Side-chain replacements in a minibinder against a Niabella DUF2116 family protein

The target was the DUF2116 family Zn-ribbon domain-containing protein from Niabella.

Target sequence: MYAENQLNMPTPPSSPKKCLFCHKPVKGRSDKKFCDDYCRNNYNNAQKGNATNLIRNVNNALRKNRQLLSGHLKEGDKNIKIQRSKLQSAGFQFKYSTNQYRTKDGRTYFFCYDFGYLLLENEWVLVVRK

Starting binder sequence: PSPKLRRKIRREFKNARKVIKKSKRRGTAQANRDIENIREVIREVRRYVALGDEEMAEKKAFALNLELTLAEYHLSQ

Predicted structure:
């Protein structure tokens, strides 16, 4: 008896593995993640929806950034300076740009499509157009 | 280069001569740095025009416009 059960020490109950979508217990192989194809398909569709929303939000932020920059620059003007705080309070998001242009002396212009900006001293921002 | 690009380069070079003259009269350390940056980009425009690289020549003509814009801002301060 004892020799047959020498590895038979009581262990705490382990949590059953659960479906990633419905959270009900999943029977079968240790690598099984979903109850069935219904749960797998719904989980995958939810992940696609989240990615689509993220992309849309970034695109909307870039569009708003461009509109804010272009709204400050009158037709015929090549540039204008504005305070960083004014852009921020209007909802400008400095973390989003479509591309950058770095000069040899280390200045970086950030562009939201055809409008861009350069950060200046004393919280000024120089707005430029392509 | 194309006629459109040639006109753009001519316009930027004309403006560059004016901005350099104003910056020389100002004579500050910033104005001298602006002149140096402008002249460097002018050399780059000429280089790519001579190479026949129209895409890079246009890119550097825009870079020249940016240097002139910044220099004019400094002159206004």

All structures and changes in binding described here were predicted by computation, and none was measured.

1. There was reason to expect that E40->D/L66->V/E67->Y would make the binder's hold much weaker than that of the starting design, the initial baseline. No reliable pose emerged. Originally, E40 and E67 formed salt bridges with target K104 and R107, while L66 lay against target Y101, Y109 and V128. The loss could not be assigned to any one replacement.

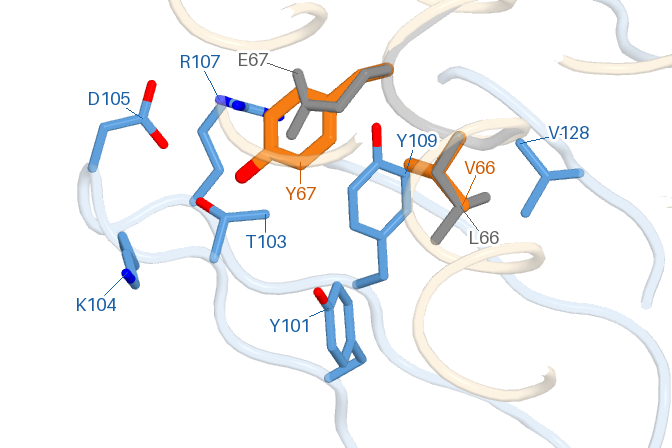
L66->V/E67->Y overlaid on the earlier pose near target Y101, R107 and Y109, with old side chains gray, new ones orange and target residues blue. Only one of the repeated predictions is pictured each time, with dashes for its possible hydrogen bonds; the text follows the consensus of the predictions, so the two can differ.

2. The next step considered N65->W, which tended to worsen predicted binding. Binder N65, on the third helix, had only grazed target K78, whereas the tryptophan lay against target R129 and K130. Binder E72 gained a salt bridge to target K78, but Q77 lost its hydrogen bond to target K81, suggesting that the large ring shifted the helix unfavorably.

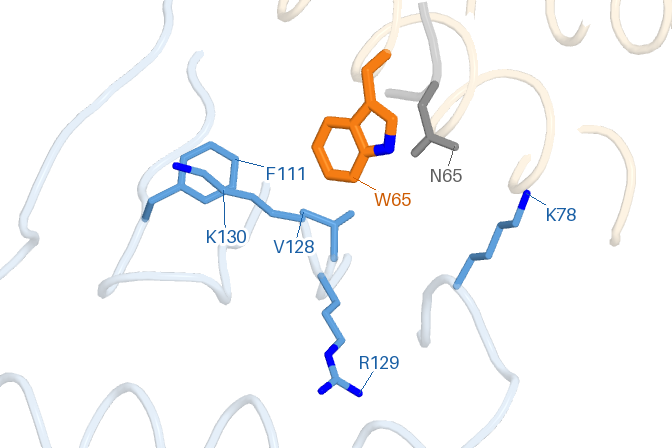
N65->W with target K78, R129 and K130.

3. Binding was evaluated for L66->F/Y73->W/Q77->E, which hurt it severely in the prediction. Binder F66 spread across target Y109, F111, L118 and their neighbors but left Y101. The tryptophan at 73 kept target K81 while losing L120 and L126, and E77 did not retain the hydrogen bond to K81. Broader contact at one position did not ensure a better overall fit.

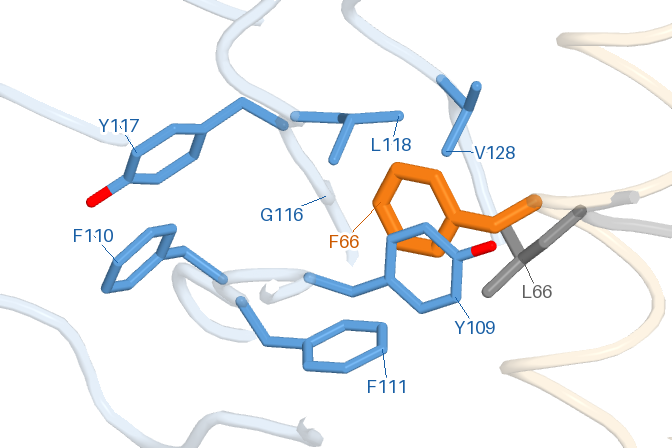
L66->F among target Y109, F111, L118 and V128.

4. When N37->Q/F62->Y/E67->D was introduced into the baseline, predicted binding declined. Binder Y62 kept the phenylalanine's contacts with target F111 and K130, but Q37 lost the hydrogen bond to target D105. The shorter acid at 67 traded target R107 for a hydrogen bond to Y101. Binder E44 and Q77 also lost their polar links, so the cost may have been distributed.

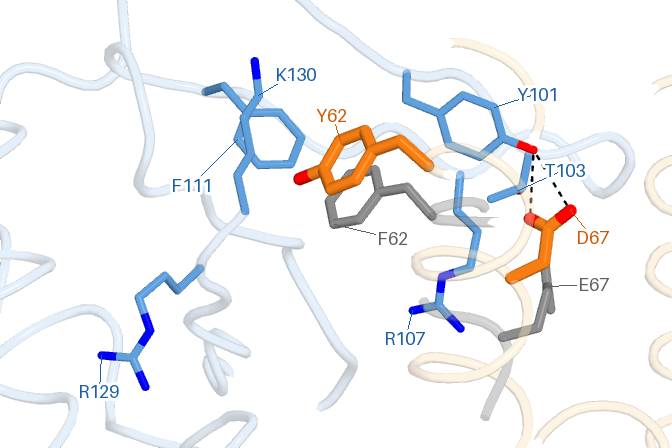
F62->Y/E67->D with target Y101, R107, F111 and K130.

5. If the binder underwent N37->I/L70->W/Y73->K, its complex was expected to form about as readily. Binder I37 touched target D105 without the former hydrogen bond. W70 kept the leucine's partners, target R107 and L118, and added L120, which K73 now only brushed. The larger ring at 70 may have offset the packing surrendered at 73.

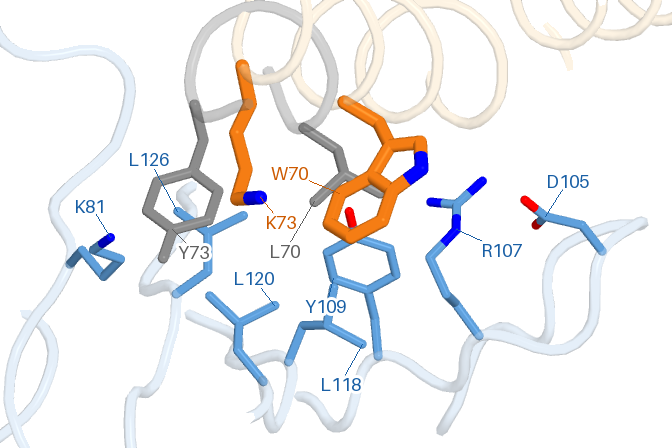
L70->W/Y73->K near target R107, L118 and L120.

6. Here F62->W kept predicted binding roughly steady. The tryptophan, on the binder's third helix, retained target F111 and K130 and also reached Y101. This site apparently had room for a larger aromatic ring but offered no clear reward for it, and the phenylalanine stayed.

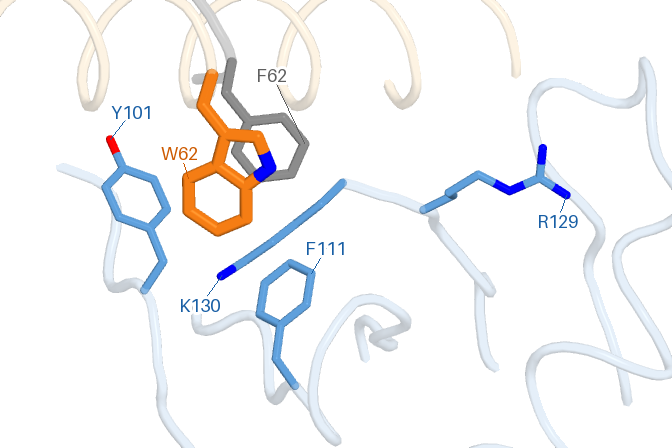
F62->W beside target Y101, F111 and K130.

7. With E40->Y/E67->W/Q77->D, there was reason to expect far weaker binding. The variant had no dependable pose. It removed the binder glutamates that had paired with target K104 and R107, along with the glutamine bonded to target K81. Replacing both acids with bulky rings plausibly spoiled the match to this positively charged surface.

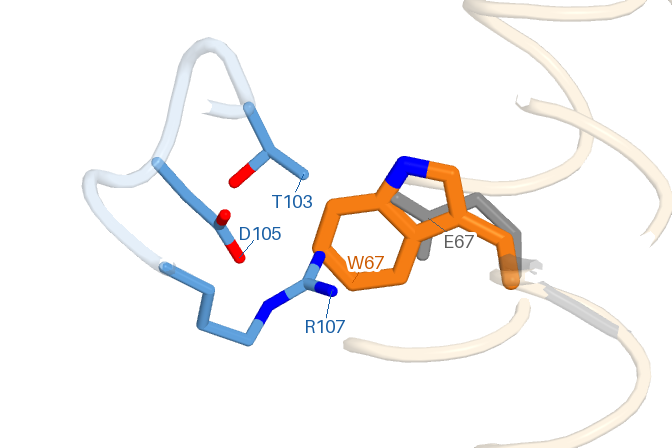
E67->W overlaid on the earlier pose near target T103, D105 and R107.

8. Consideration turned to A63->N/E67->R/L70->I, which greatly worsened predicted binding and left the pose uncertain. Binder A63 had rested on target Y101, and L70 on target R107 and L118. An arginine at 67 would face R107 with a like charge, although the polar group at 63 or the altered branching at 70 could also have contributed.

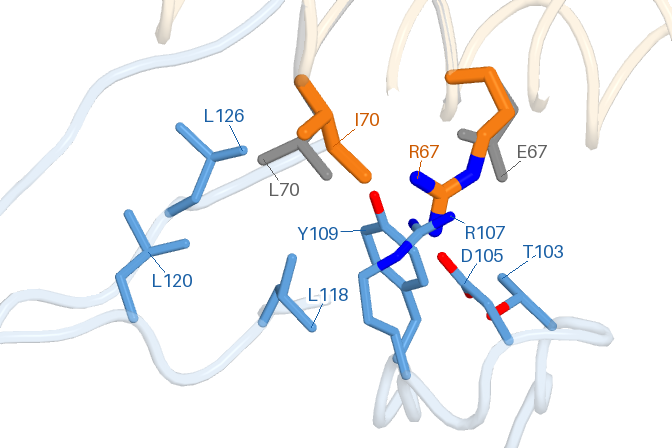
L70->I/E67->R overlaid on the earlier pose near target R107, Y109 and L118.

9. Binding was modelled for E40->D alone, which neither helped nor hurt appreciably. The shorter side chain on the binder's second helix lost its salt bridge to target K104, perhaps harmlessly because binder E44 also paired with that lysine. This pointed toward the replacements at 66 and 67 as the likelier causes of the decline in step 1.

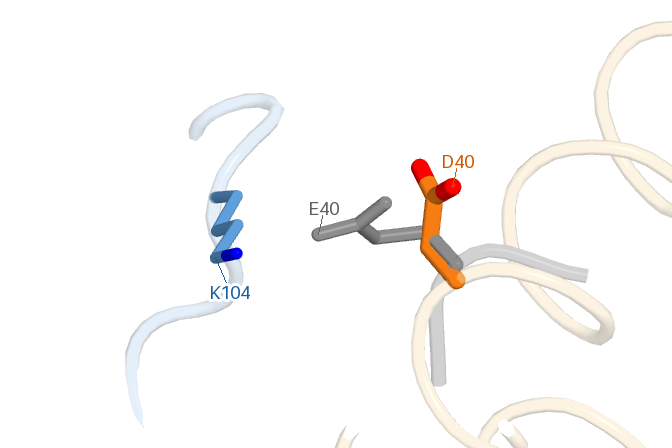
E40->D beside target K104.

10. When E67->M entered the baseline, predicted binding improved greatly. The methionine gave up the salt bridge to target R107 and only skimmed T103, K104 and D105. Binder Q30 replaced N37 as the hydrogen-bond partner of target D105, and N37 settled against target K104. Since methionine itself touched so little, the gain may have reflected a reseating of the binder. This variant became the baseline.

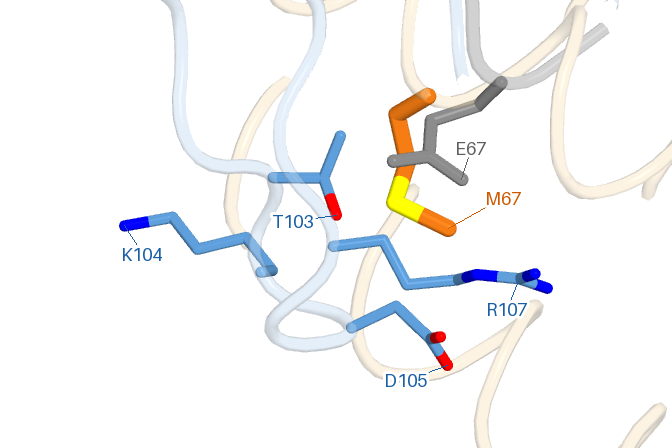
E67->M near target T103, K104, D105 and R107.

11. If the new baseline underwent H74->R, the complex was predicted to form much less readily. Binder H74 had lightly touched target D105 and R107. Arginine formed a salt bridge with the former but brought its charge near the latter, while binder Q30 and L70 lost their contacts with D105. In this setting, the new pairing apparently did not repay the disturbance.

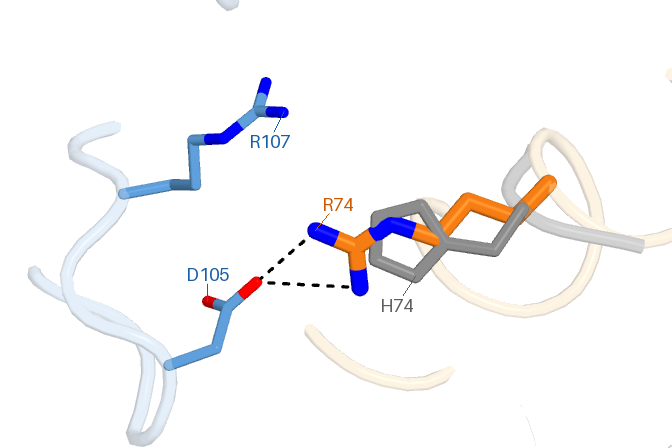
H74->R with target D105 and R107.

12. Here H74->N lowered predicted binding sharply. The asparagine made no persistent target contact. Binder Q30 and L70 again lost target D105, and Y73 lost a hydrogen bond to target E121. Because a neutral residue was also costly, repulsion alone seemed an insufficient account of step 11; histidine may have supported this baseline's particular arrangement.

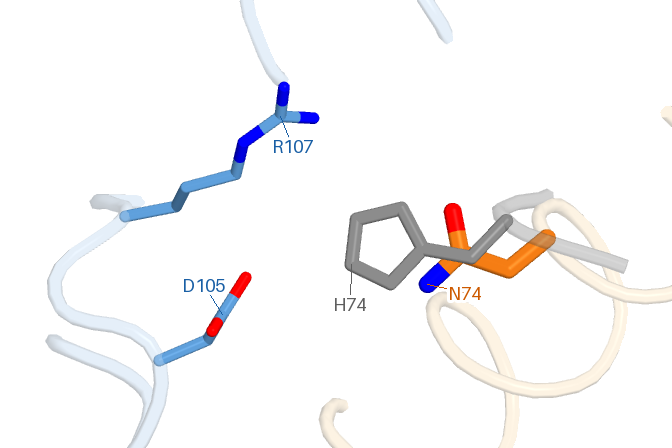
H74->N with target D105 and R107.

13. There were grounds to expect that M67->Y would make binding weaker. Tyrosine engaged more than methionine had, lying against target Y101 and T103 and hydrogen bonding to the K104 backbone. However, binder V41 and E44 lost target K104, and L70 lost target D105. The ring seemingly gained its contacts at its neighbors' expense.

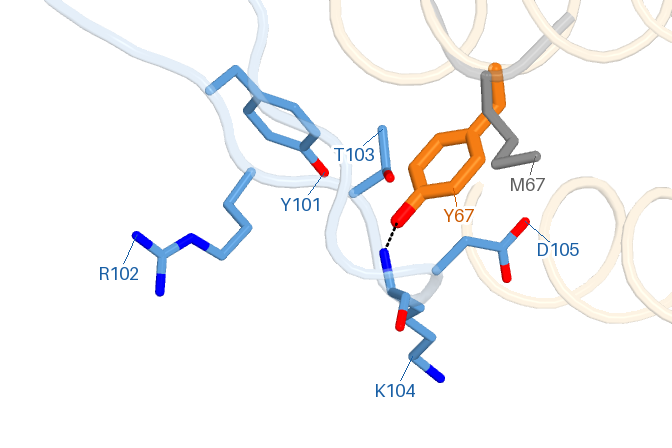
M67->Y among target Y101, T103 and K104.

14. The following step considered A63->Y/L66->V/M67->H, which worsened predicted binding greatly and gave no trustworthy pose. Binder A63 had sat against target Y101, L66 against Y101, Y109 and F111, and M67 loosely beside T103 to D105. Tyrosine might have crowded Y101, and valine might have underfilled the aromatic patch, but neither effect was isolated.

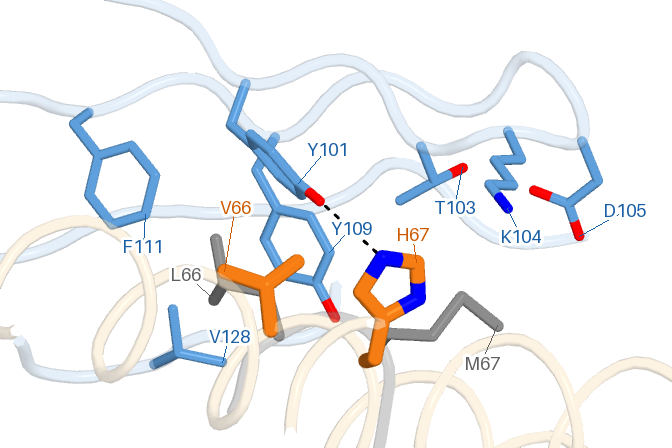
L66->V/M67->H near target Y101, K104, Y109 and F111.

15. Binding was assessed for E44->R/A63->G/M67->W, which hurt it badly in the model. Again the pose was unresolved. Arginine put a positive charge where binder E44 had paired with target K104, glycine removed the methyl group resting on target Y101, and tryptophan added bulk near the K104 loop. Any of these could have contributed.

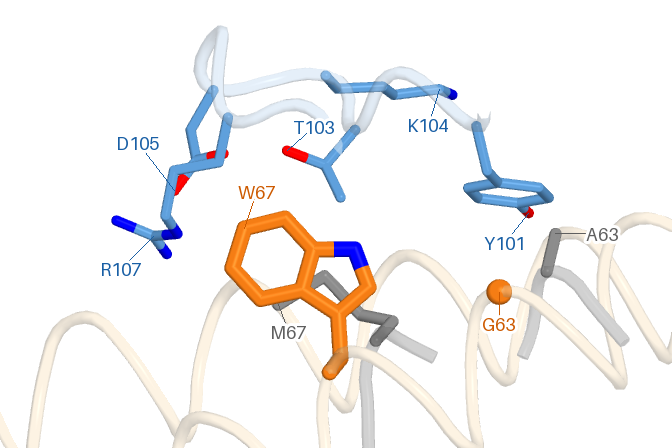
M67->W/A63->G near target Y101, T103 and K104.

16. When M67->E/Y73->T/H74->R was introduced, predicted binding improved. The restored binder glutamate did not return to target R107; it lay along Y101, T103 and K104, hydrogen bonding to Y101 and the K104 backbone. T73 gave up the tyrosine's contact with target L120 and bond to E121 for only glancing contacts, while binder L70 regained target L118. R74 again paired with target D105 near R107. Its cost in step 11 suggested that it depended on the accompanying replacements. All three were carried forward as the baseline.

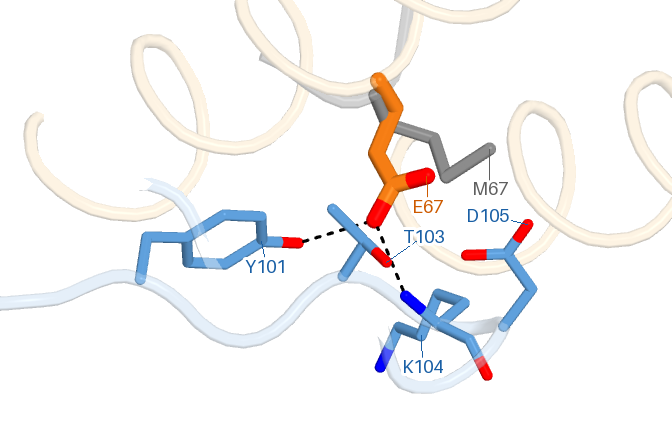
M67->E with target Y101, T103, K104 and D105.

17. If this baseline underwent L51->K, the complex was expected to form about as readily. Neither side chain, on the binder's second helix, made lasting contact with the target, which probably explained the indifference to an added charge. The leucine was retained.

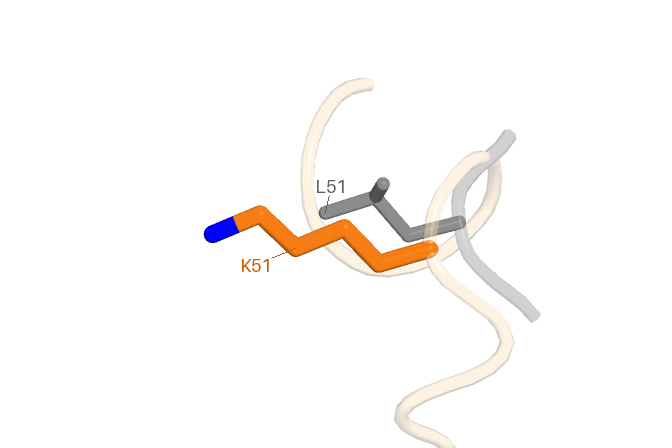
L51->K, with no target residue close enough to be drawn.

18. Here E44->M/L70->E/R74->G lowered predicted binding markedly. Binder E70 left target L118 for a salt bridge with R107 and a hydrogen bond to Y109. Meanwhile, M44 and G74 forfeited the salt bridges to target K104 and D105, and binder L66 lost its backbone hydrogen bond to target Y109. The new polar contacts apparently could not compensate.

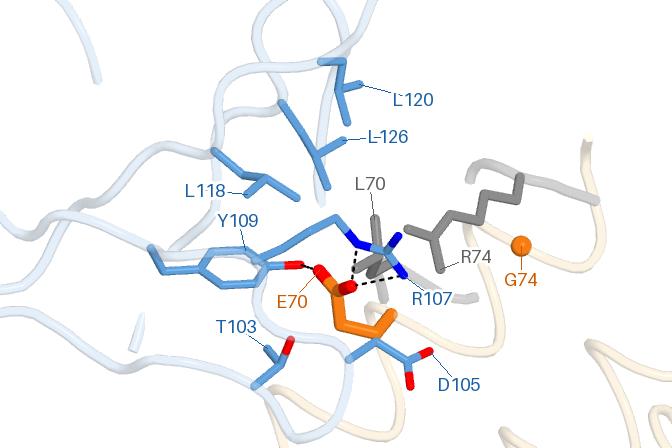
L70->E/R74->G near target D105, R107, Y109 and L118.

19. For K21->R/A29->E/E67->D, there was reason to expect much weaker binding. Binder positions 21 and 29 had no stable target contact before or after. D67 kept the hydrogen bonds to target Y101 and the K104 backbone but no longer lay against those residues. The shorter side chain was the likeliest cause, consistent with step 4, though indirect effects of the other replacements remained possible.

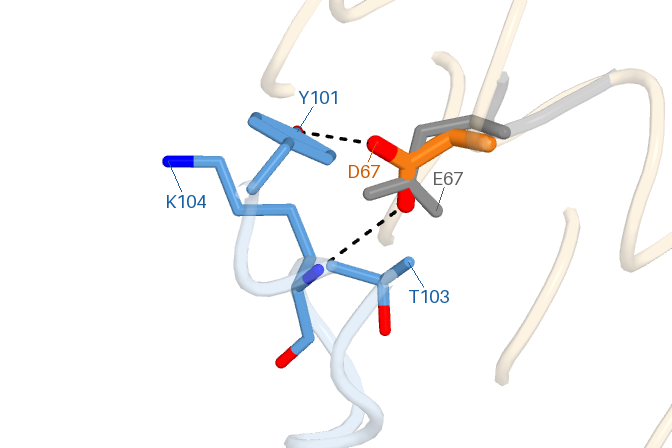
E67->D with target Y101, T103 and K104.

The best design overall came from step 16. It had a confidently modelled interface and far better predicted binding than the start, from which it differed only by Y73->T/H74->R.

Final binder sequence: PSPKLRRKIRREFKNARKVIKKSKRRGTAQANRDIENIREVIREVRRYVALGDEEMAEKKAFALNLELTLAETRLSQ

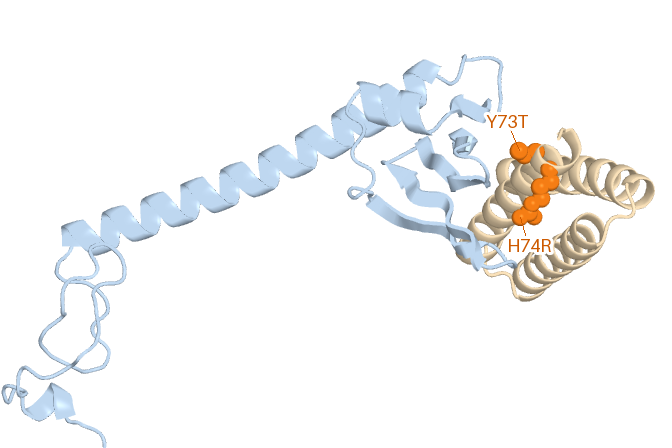
The whole final complex, with the target pale blue, the binder pale orange and side chains differing from the start as orange spheres.

Taken together, the predictions favored a binder whose third helix laid nonpolar side chains across the target's strands: an aromatic residue at 62 against F111 and K130, alanine at 63 against Y101, leucine at 66 among Y101, Y109 and F111, and leucine at 70 against L118. Replacements at 63 and 66 accompanied large losses, though always in combination. On the binder's second helix, N37, E40, V41 and E44 surrounded target K104. The salt bridge from 40 was dispensable in the starting design, whereas both variants that replaced the acid at 44 fared poorly.

At binder position 67, the predictions favored a long, unbranched side chain: methionine alongside Y73 and H74, or glutamate alongside T73 and R74. Arginine at 74, paired with target D105, was favorable only in the latter combination. They argued against rings, aspartate or arginine at 67, most of which were tried only with other replacements, and against tryptophan at 65. Added contacts were a poor guide when they displaced existing ones around target K104 and D105.